# Substitutions in a minibinder against MhqR

The target is the HTH-type transcriptional regulator MhqR from Clostridium.

Target sequence: MNKKDTDLINIDPMELTFEVADEIVKVSEIINRFGEECYKKFKLTQVQFKVLYYLYLCGDEGSTSSTLSKKLGVKKPSVTTLIDRMTSKGIVMRQEDKNDRRYTKVIITEEGKDILVDILPDKENFIASLLGVLPEEQMQILYESLVKIRQRLTSYK

Starting binder sequence: SLAEEVRAGIAAAQLLYLSLKQAVSEGKISKDQALSIYEAFEKFVKDKFGDGEEVDDLEVAVDSNHYKLVSFVNGDDDAEDDLDFNF

Predicted complex (target, then binder):
């Protein structure tokens, strides 16, 4: 789709719909690729980043393989493999409960926290810079529009 | 590249799940047929990409969409609640 004529707002309504959809996809791809660049610098996959971030929010209490299995929507053996890989990187660790050795927590390490401290500001600054071209009023309208569209999709059953 | 193939596989898993859910809802296939088709896709992905860290995102996406399909087939319509990990 060619954008040079779209800047004049001469597009009939059907063409505008497809142009909007195309721009949404392009912006989403830019954001996702930036995220991948951030994770790649620390040799993380996206799912490893998501788990690391979740464990950061859990703090010293950590989580369990059962909880992570439910949060990710995957089988426990897949979670175990993922956690083993992250443990080998030193970004998480397993900790047995002193009172119940059958209960094992998965806890973010200091190295894992350091990685998040590096990634999160860069990701936040990128998003702020990217979307900062919009005045605040336009940003609010965009947010409300995207939420409305998303809610229509999630209401389809 | 591998990264491109992984992204394509993630999209394929989601599209297959949505297509199977719709086909069951429209009565075009049975719930058991939908599960069998998805499980054949899982085997194909495993055979093609193997396992390992470089395909973590694909493995999780394939498992996550399988979980959603199982939940749908069993009558649980709120499978999206299991995706609290969206960043």
């Amino acid at each position: 789709m060619n954008k040079k004529d779209t800047d004049l707002i001469n597009i009939d309504p059907m063409e505008l719909t497809f142009e909007v959809a195309d721009e949404i996809v392009k912006v989403s791809e830019i954001i996702n690729r930036f995220g991948e660049e951030c994770y790649k610098k620390f040799k993380l996959t996206q799912v490893q980043f998501k788990v690391l971030y979740y464990l950061y929010l859990c703090g010293d209490e950590g989580s369990t393989s059962s909880t992570l299995s439910k949060k990710l929507g995957v089988k426990k053996p897949s979670v175990t493999t993922l956690i083993d890989r992250m443990t080998s990187k030193g970004i998480v660790m397993r900790q047995e409960d002193k009172n119940d050795r059958r209960y094992t927590k998965v806890i973010i390490t200091e190295e894992g926290k350091d990685i998040l401290v590096d990634i999160l500001p860069d990701k936040e600054n990128f998003i702020a810079s990217l979307l900062g071209v919009l005045p605040e009023e336009q940003m609010q309208i965009l947010y409300e529009s995207l939420v409305k569209i998303r809610q229509r999709l999630t209401s389809y059953k | 590249s591998l990264a491109e193939e992984v992204r394509a596989g993630i999209a394929a898993a989601q599209l297959l799940y949505l297509s199977l859910k719709q086909a069951v809802s429209e009565g075009k296939i049975s719930k058991d047929q939908a599960l069998s088709i998805y499980e054949a896709f899982e085997k194909f992905v495993k055979d093609k990409f193997g396992d390992g860290e470089e395909v973590d995102d694909l493995e999780v996406a394939v498992d996550s969409n399988h979980y959603k399909l199982v939940s749908f087939v069993n009558g649980d319509d709120d499978a999206e609640d299991d995706l609290d990990f969206n960043f």

All structures are computed, and each substitution's effect is inferred from a model's assessment of the predicted interface rather than measured.

## Step 1: F85V

Binder loop residue F85 rests against target K50, Y54, K71 and L72. Valine is predicted to leave binding about the same, so the starting design remains the running best. V85 lies against target F49, K50 and Y53, and these contacts may compensate for losing the ring.

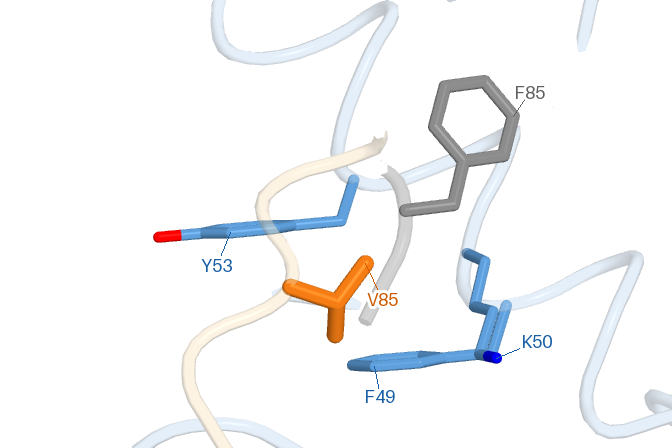
F85V near target F49, K50 and Y53, with the old binder laid onto the new pose (old side chain gray, new orange, target residues blue). In every panel, a dashed line is a polar contact in that particular model; the description keeps to bonds found in a majority of the models.

## Step 2: F87Y

The binder's C-terminal F87 contacts target Y53 and K123. Adding a hydroxyl makes little difference to predicted binding, and phenylalanine stays. The variant's placement is uncertain, leaving the hydroxyl's role unknown.

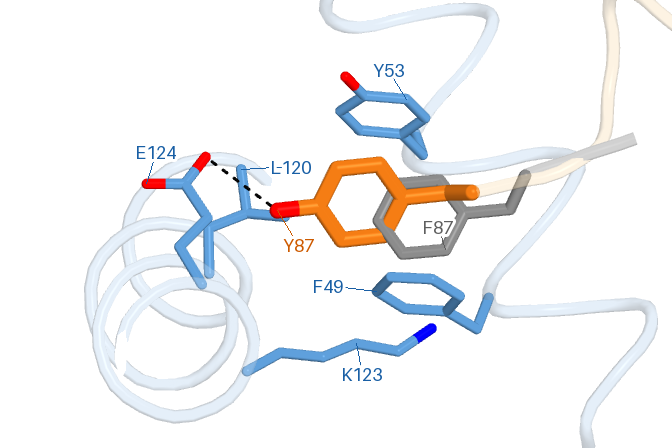
F87Y with target F49, Y53, L120, K123 and E124.

## Step 3: V60F

In binder helix 3, V60 sits against target V47 and V74. The phenylalanine variant is expected to bind about as well as the running best and is not kept. Its ring also reaches target L72, S78 and L82, suggesting that this largely nonpolar patch has spare room but offers little reward for filling it.

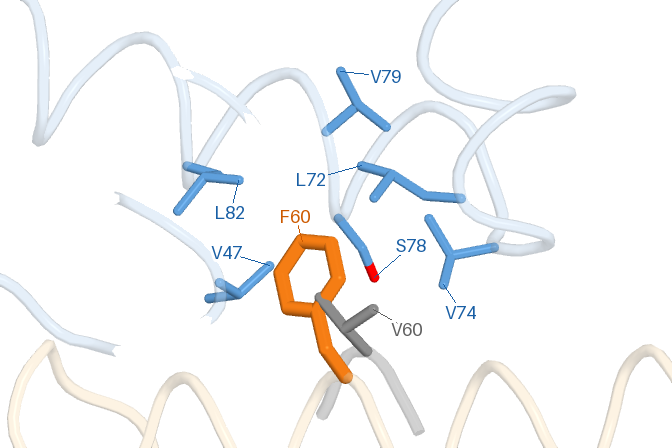
V60F among target V47, L72, V74, S78, V79 and L82.

## Step 4: D56H

D56, in binder helix 3, touches target T45, hydrogen-bonds to Q48 and forms a salt bridge with R85. Histidine is predicted to weaken binding and is dropped. No reliable pose emerges, but a mostly neutral ring probably replaces a carboxylate poorly beside arginine.

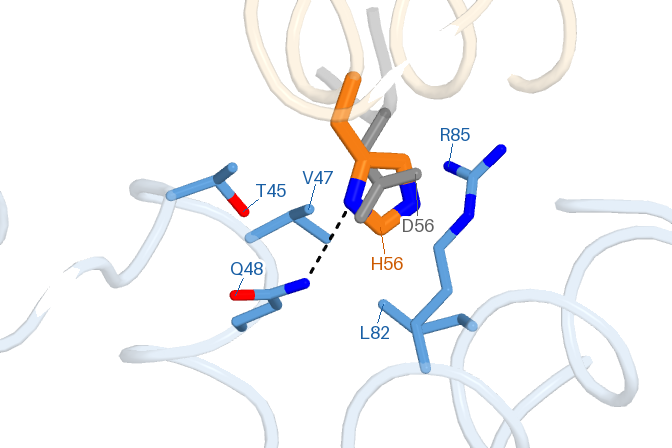
D56H with target T45, V47, Q48, L82 and R85.

## Step 5: N86S

N86, in the binder's tail, only grazes target K50. Predicted binding is essentially unchanged with serine, and asparagine is retained. The new contacts are uncertain, though the original amide may have contributed little.

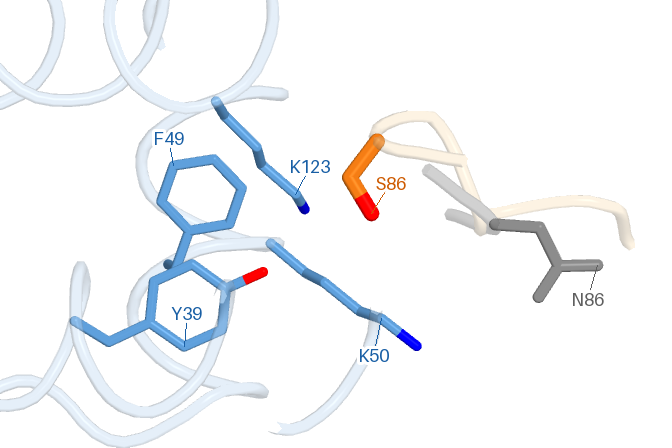
N86S laid onto the earlier design's pose, near target Y39, F49, K50 and K123.

## Step 6: E53I

Binder loop residue E53 hydrogen-bonds to target Q48 and pairs with the charge of K89. The isoleucine variant is expected to be a weaker binder than the running best and is set aside. It cannot be positioned reliably; a plausible cause of the decline is that a hydrocarbon side chain supports neither polar interaction.

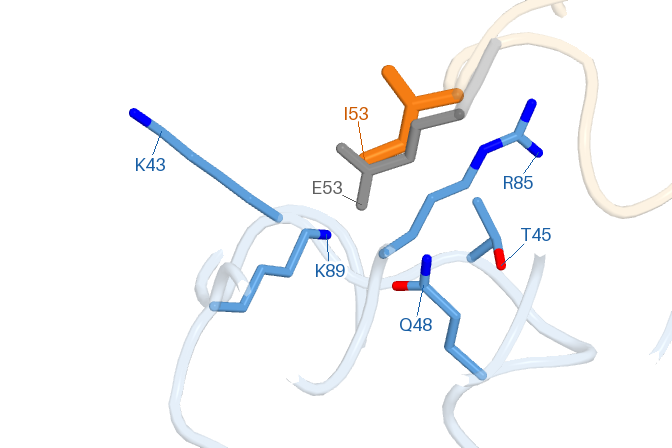
E53I with target K43, T45, Q48, R85 and K89.

## Step 7: D51K

In the same binder loop, D51 makes marginal contact with target R85. Reversing its charge has no appreciable effect on predicted binding, so aspartate stays. Lysine also only brushes the arginine, perhaps too loosely for charge to matter.

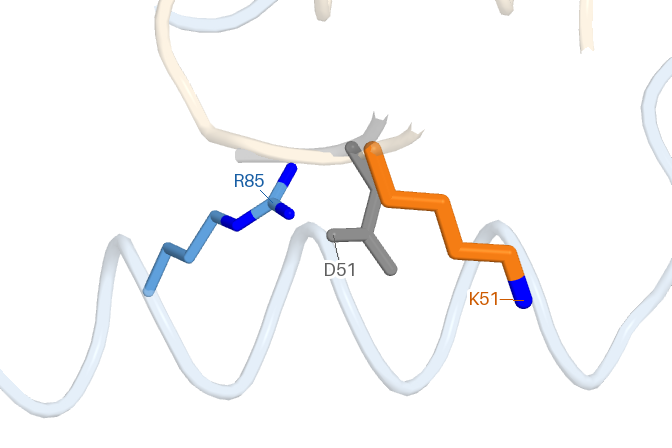
D51K beside target R85.

## Step 8: R7K

R7, in binder helix 1, forms a salt bridge with target E36 but lies near the positive target R33. Lysine is expected to bind comparably and is not adopted. It preserves the bridge, suggesting that either positive side chain serves. Elsewhere, binder H66 gains a hydrogen bond to target K75.

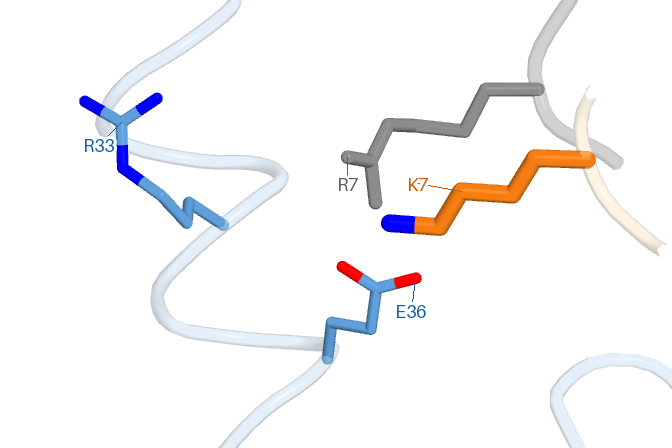
R7K with target R33 and E36.

## Step 9: D63E

D63, in binder helix 3, touches target V74 and hydrogen-bonds to S78. Glutamate is predicted to strengthen binding greatly, and this variant becomes the running best. E63 keeps both contacts and adds a hydrogen bond to the target K75 backbone, which the extra methylene probably brings within the carboxylate's reach. Binder D56 also gains a hydrogen bond to target T45, while binder E59 loses its salt bridge with target R85.

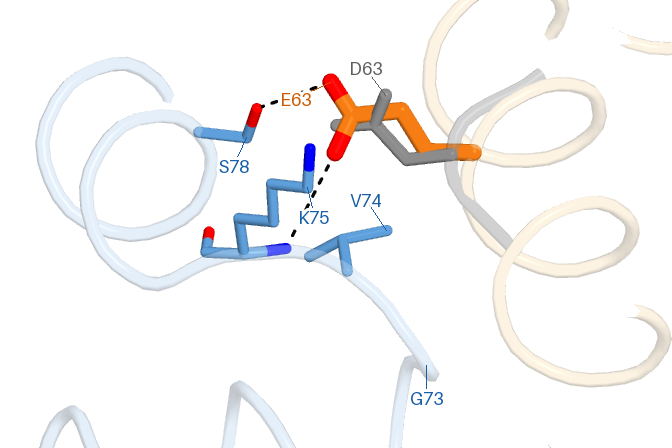
D63E with target G73, V74, K75 and S78.

## Step 10: E59Y

E59, in binder helix 3, now only skims target R85. With tyrosine, the design is expected to be a weaker binder, so the substitution is discarded. Y59 finds no consistent partner, and binder D56 loses its contacts with target T45. The bulky ring may unsettle this neighboring polar cluster.

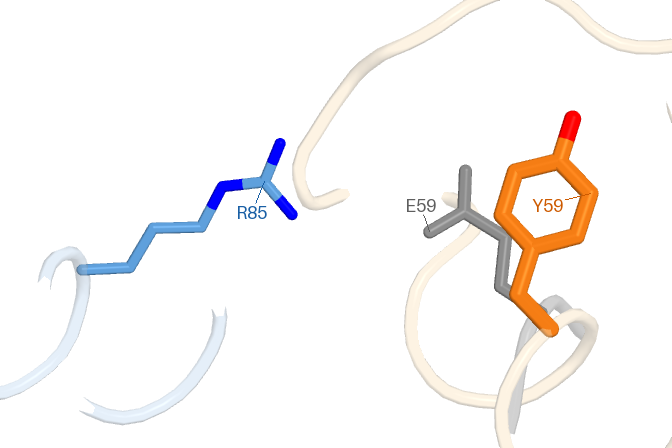
E59Y beside target R85.

## Step 11: D57Q

D57, in binder helix 3, lies against target T45 and Q46 and hydrogen-bonds to the backbone of Q46 and V47. Glutamine is predicted to weaken binding and is not kept. Q57 touches target V47 without those bonds, and binder S25 loses packing against target K157. A short carboxylate likely suits these backbone amides better than a longer, neutral group.

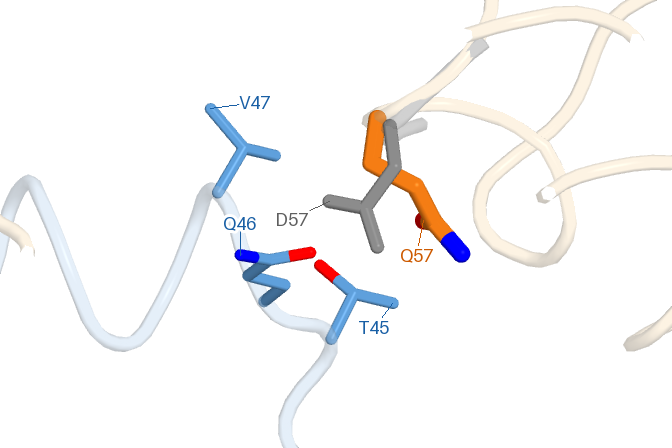
D57Q with target T45, Q46 and V47.

## Step 12: K21H

From binder helix 1, K21 hydrogen-bonds to the backbone of target Y156. Histidine leaves predicted binding much as it was, and lysine remains. H21 makes no lasting contact, and binder S25 releases target K157, so these links to the target's C-terminus appear dispensable.

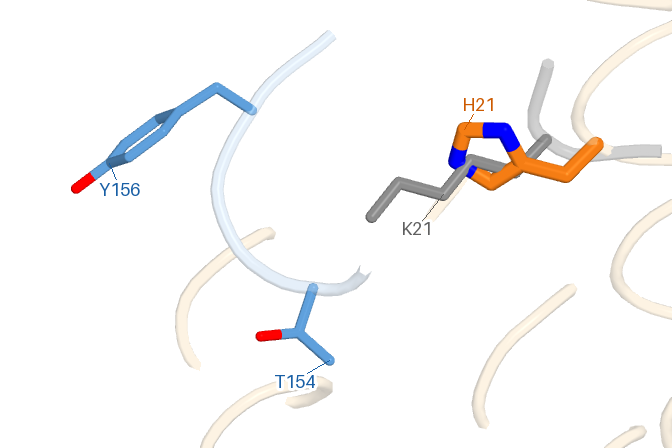
K21H near target T154 and Y156.

## Step 13: V60A

Alanine shortens binder V60, which contacts target V47 and V74. The variant is expected to bind about as well as the running best and is not carried forward. A60 retains only target V47, while binder E42 and E63 gain contacts with target K75. Together with V60F, this suggests that size matters little here.

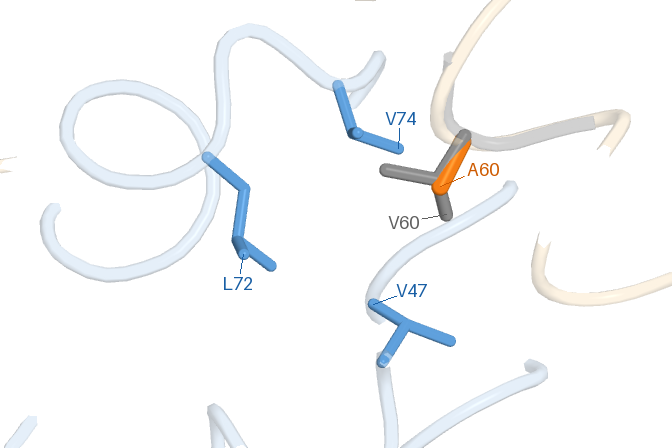
V60A with target V47, L72 and V74.

## Step 14: D56W

Binder D56 now hydrogen-bonds to target T45 and Q48, touches V47 and bridges to R85. Tryptophan is predicted to weaken binding sharply and is rejected. Its pose is unresolved. As with histidine, losing the carboxylate probably hurts, and the larger ring may also crowd the site.

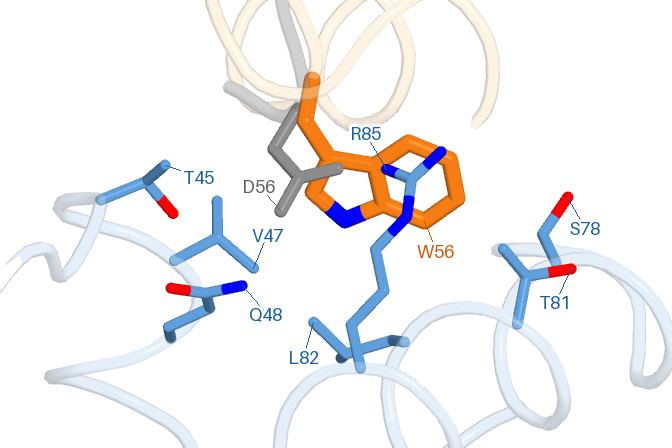
D56W among target T45, V47, Q48, S78, T81, L82 and R85.

## Step 15: E59I

Isoleucine replaces binder E59, which has only glancing contact with target R85. The result is expected to be a stronger binder and becomes the running best. I59 just grazes target S78, too little to explain the gain. The effect may be indirect: target K75 gains packing with binder E63 and a salt bridge with binder E42, although it also nears the positive binder K46.

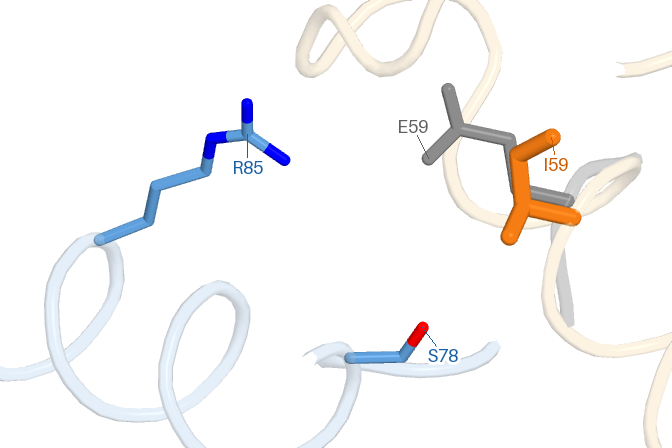
E59I with target S78 and R85.

## Step 16: Q22I

Q22, in binder helix 1, leans on target Y156. Predicted binding holds level with isoleucine, so glutamine stays. I22 meets the same ring, now joined by binder S25, which suggests that this contact does not depend on polarity.

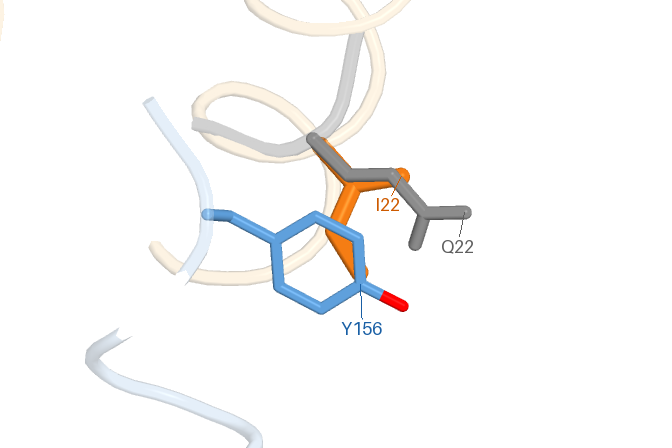
Q22I beside target Y156.

## Step 17: E63W

Binder E63 lies against target V74 and K75, hydrogen-bonding to the K75 backbone and to S78. The tryptophan variant is expected to be a far weaker binder and is dropped. Its placement is unreliable, but a bulky indole cannot accept hydrogen bonds as a carboxylate does, which likely accounts for the loss.

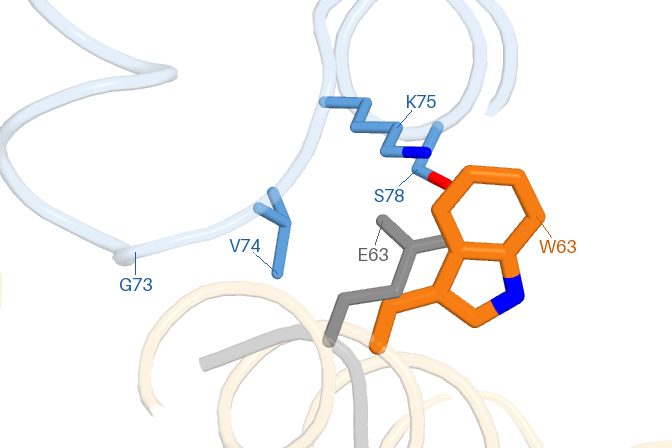
E63W with target G73, V74, K75 and S78.

## Step 18: D82L

Binder loop residue D82 scarcely reaches target K70 and K71. Leucine is predicted to strengthen binding and joins the running best. L82 settles against target L72, while binder L83 gains contacts with target K50 and Y54 and a backbone-to-backbone hydrogen bond with K71. Binder F85 gives up target Y54 and K71. The new hydrophobic contact probably helps seat the tail more favorably.

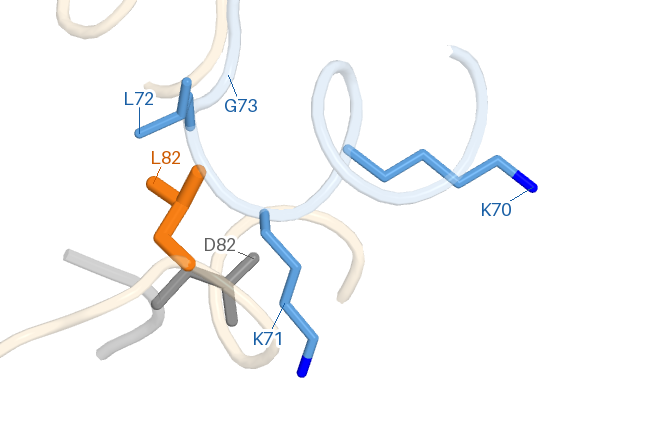
D82L with target K70, K71, L72 and G73.

## The design with D63E, E59I and D82L

The overall best carries these three substitutions and is expected to be a much stronger binder than the start, with a confidently predicted interface.

Final binder sequence: SLAEEVRAGIAAAQLLYLSLKQAVSEGKISKDQALSIYEAFEKFVKDKFGDGEEVDDLIVAVESNHYKLVSFVNGDDDAEDLLDFNF

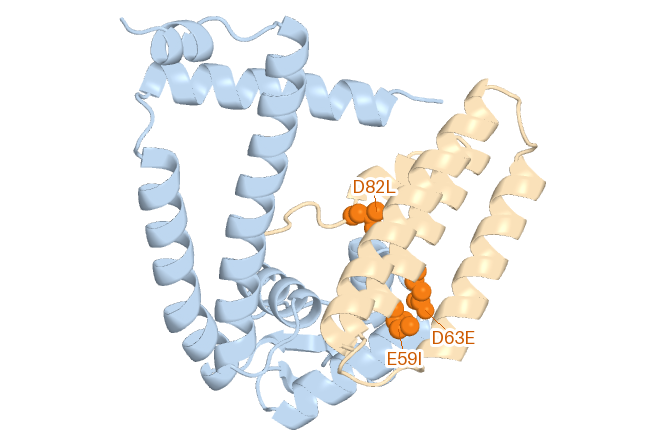
The whole final complex, with the target pale blue, the binder pale orange and side chains that differ from the start as orange spheres.

## What the predictions favor against MhqR

The predictions favor precisely placed carboxylates in and just before binder helix 3. Binder E53 and D56 serve the polar, positively charged patch around target T45, Q48, R85 and K89. Binder D57 engages the backbone of target Q46 and V47. At binder position 63, glutamate is much preferred to aspartate, apparently because it reaches the target K75 backbone as well as S78.

Aliphatic side chains are favored at two other binder positions: leucine at 82, against target L72, and isoleucine at 59, for less evident reasons. Position 60 accepts small or large nonpolar residues, and the substitutions tried at 7, 21, 22, 51, 85, 86 and 87 change predicted binding little.

The predictions argue against rings at binder positions 56, 59 and 63, isoleucine at 53 and glutamine at 57. Acids that hydrogen-bond to the target are best kept acidic, whereas those that only graze it are candidates for replacement.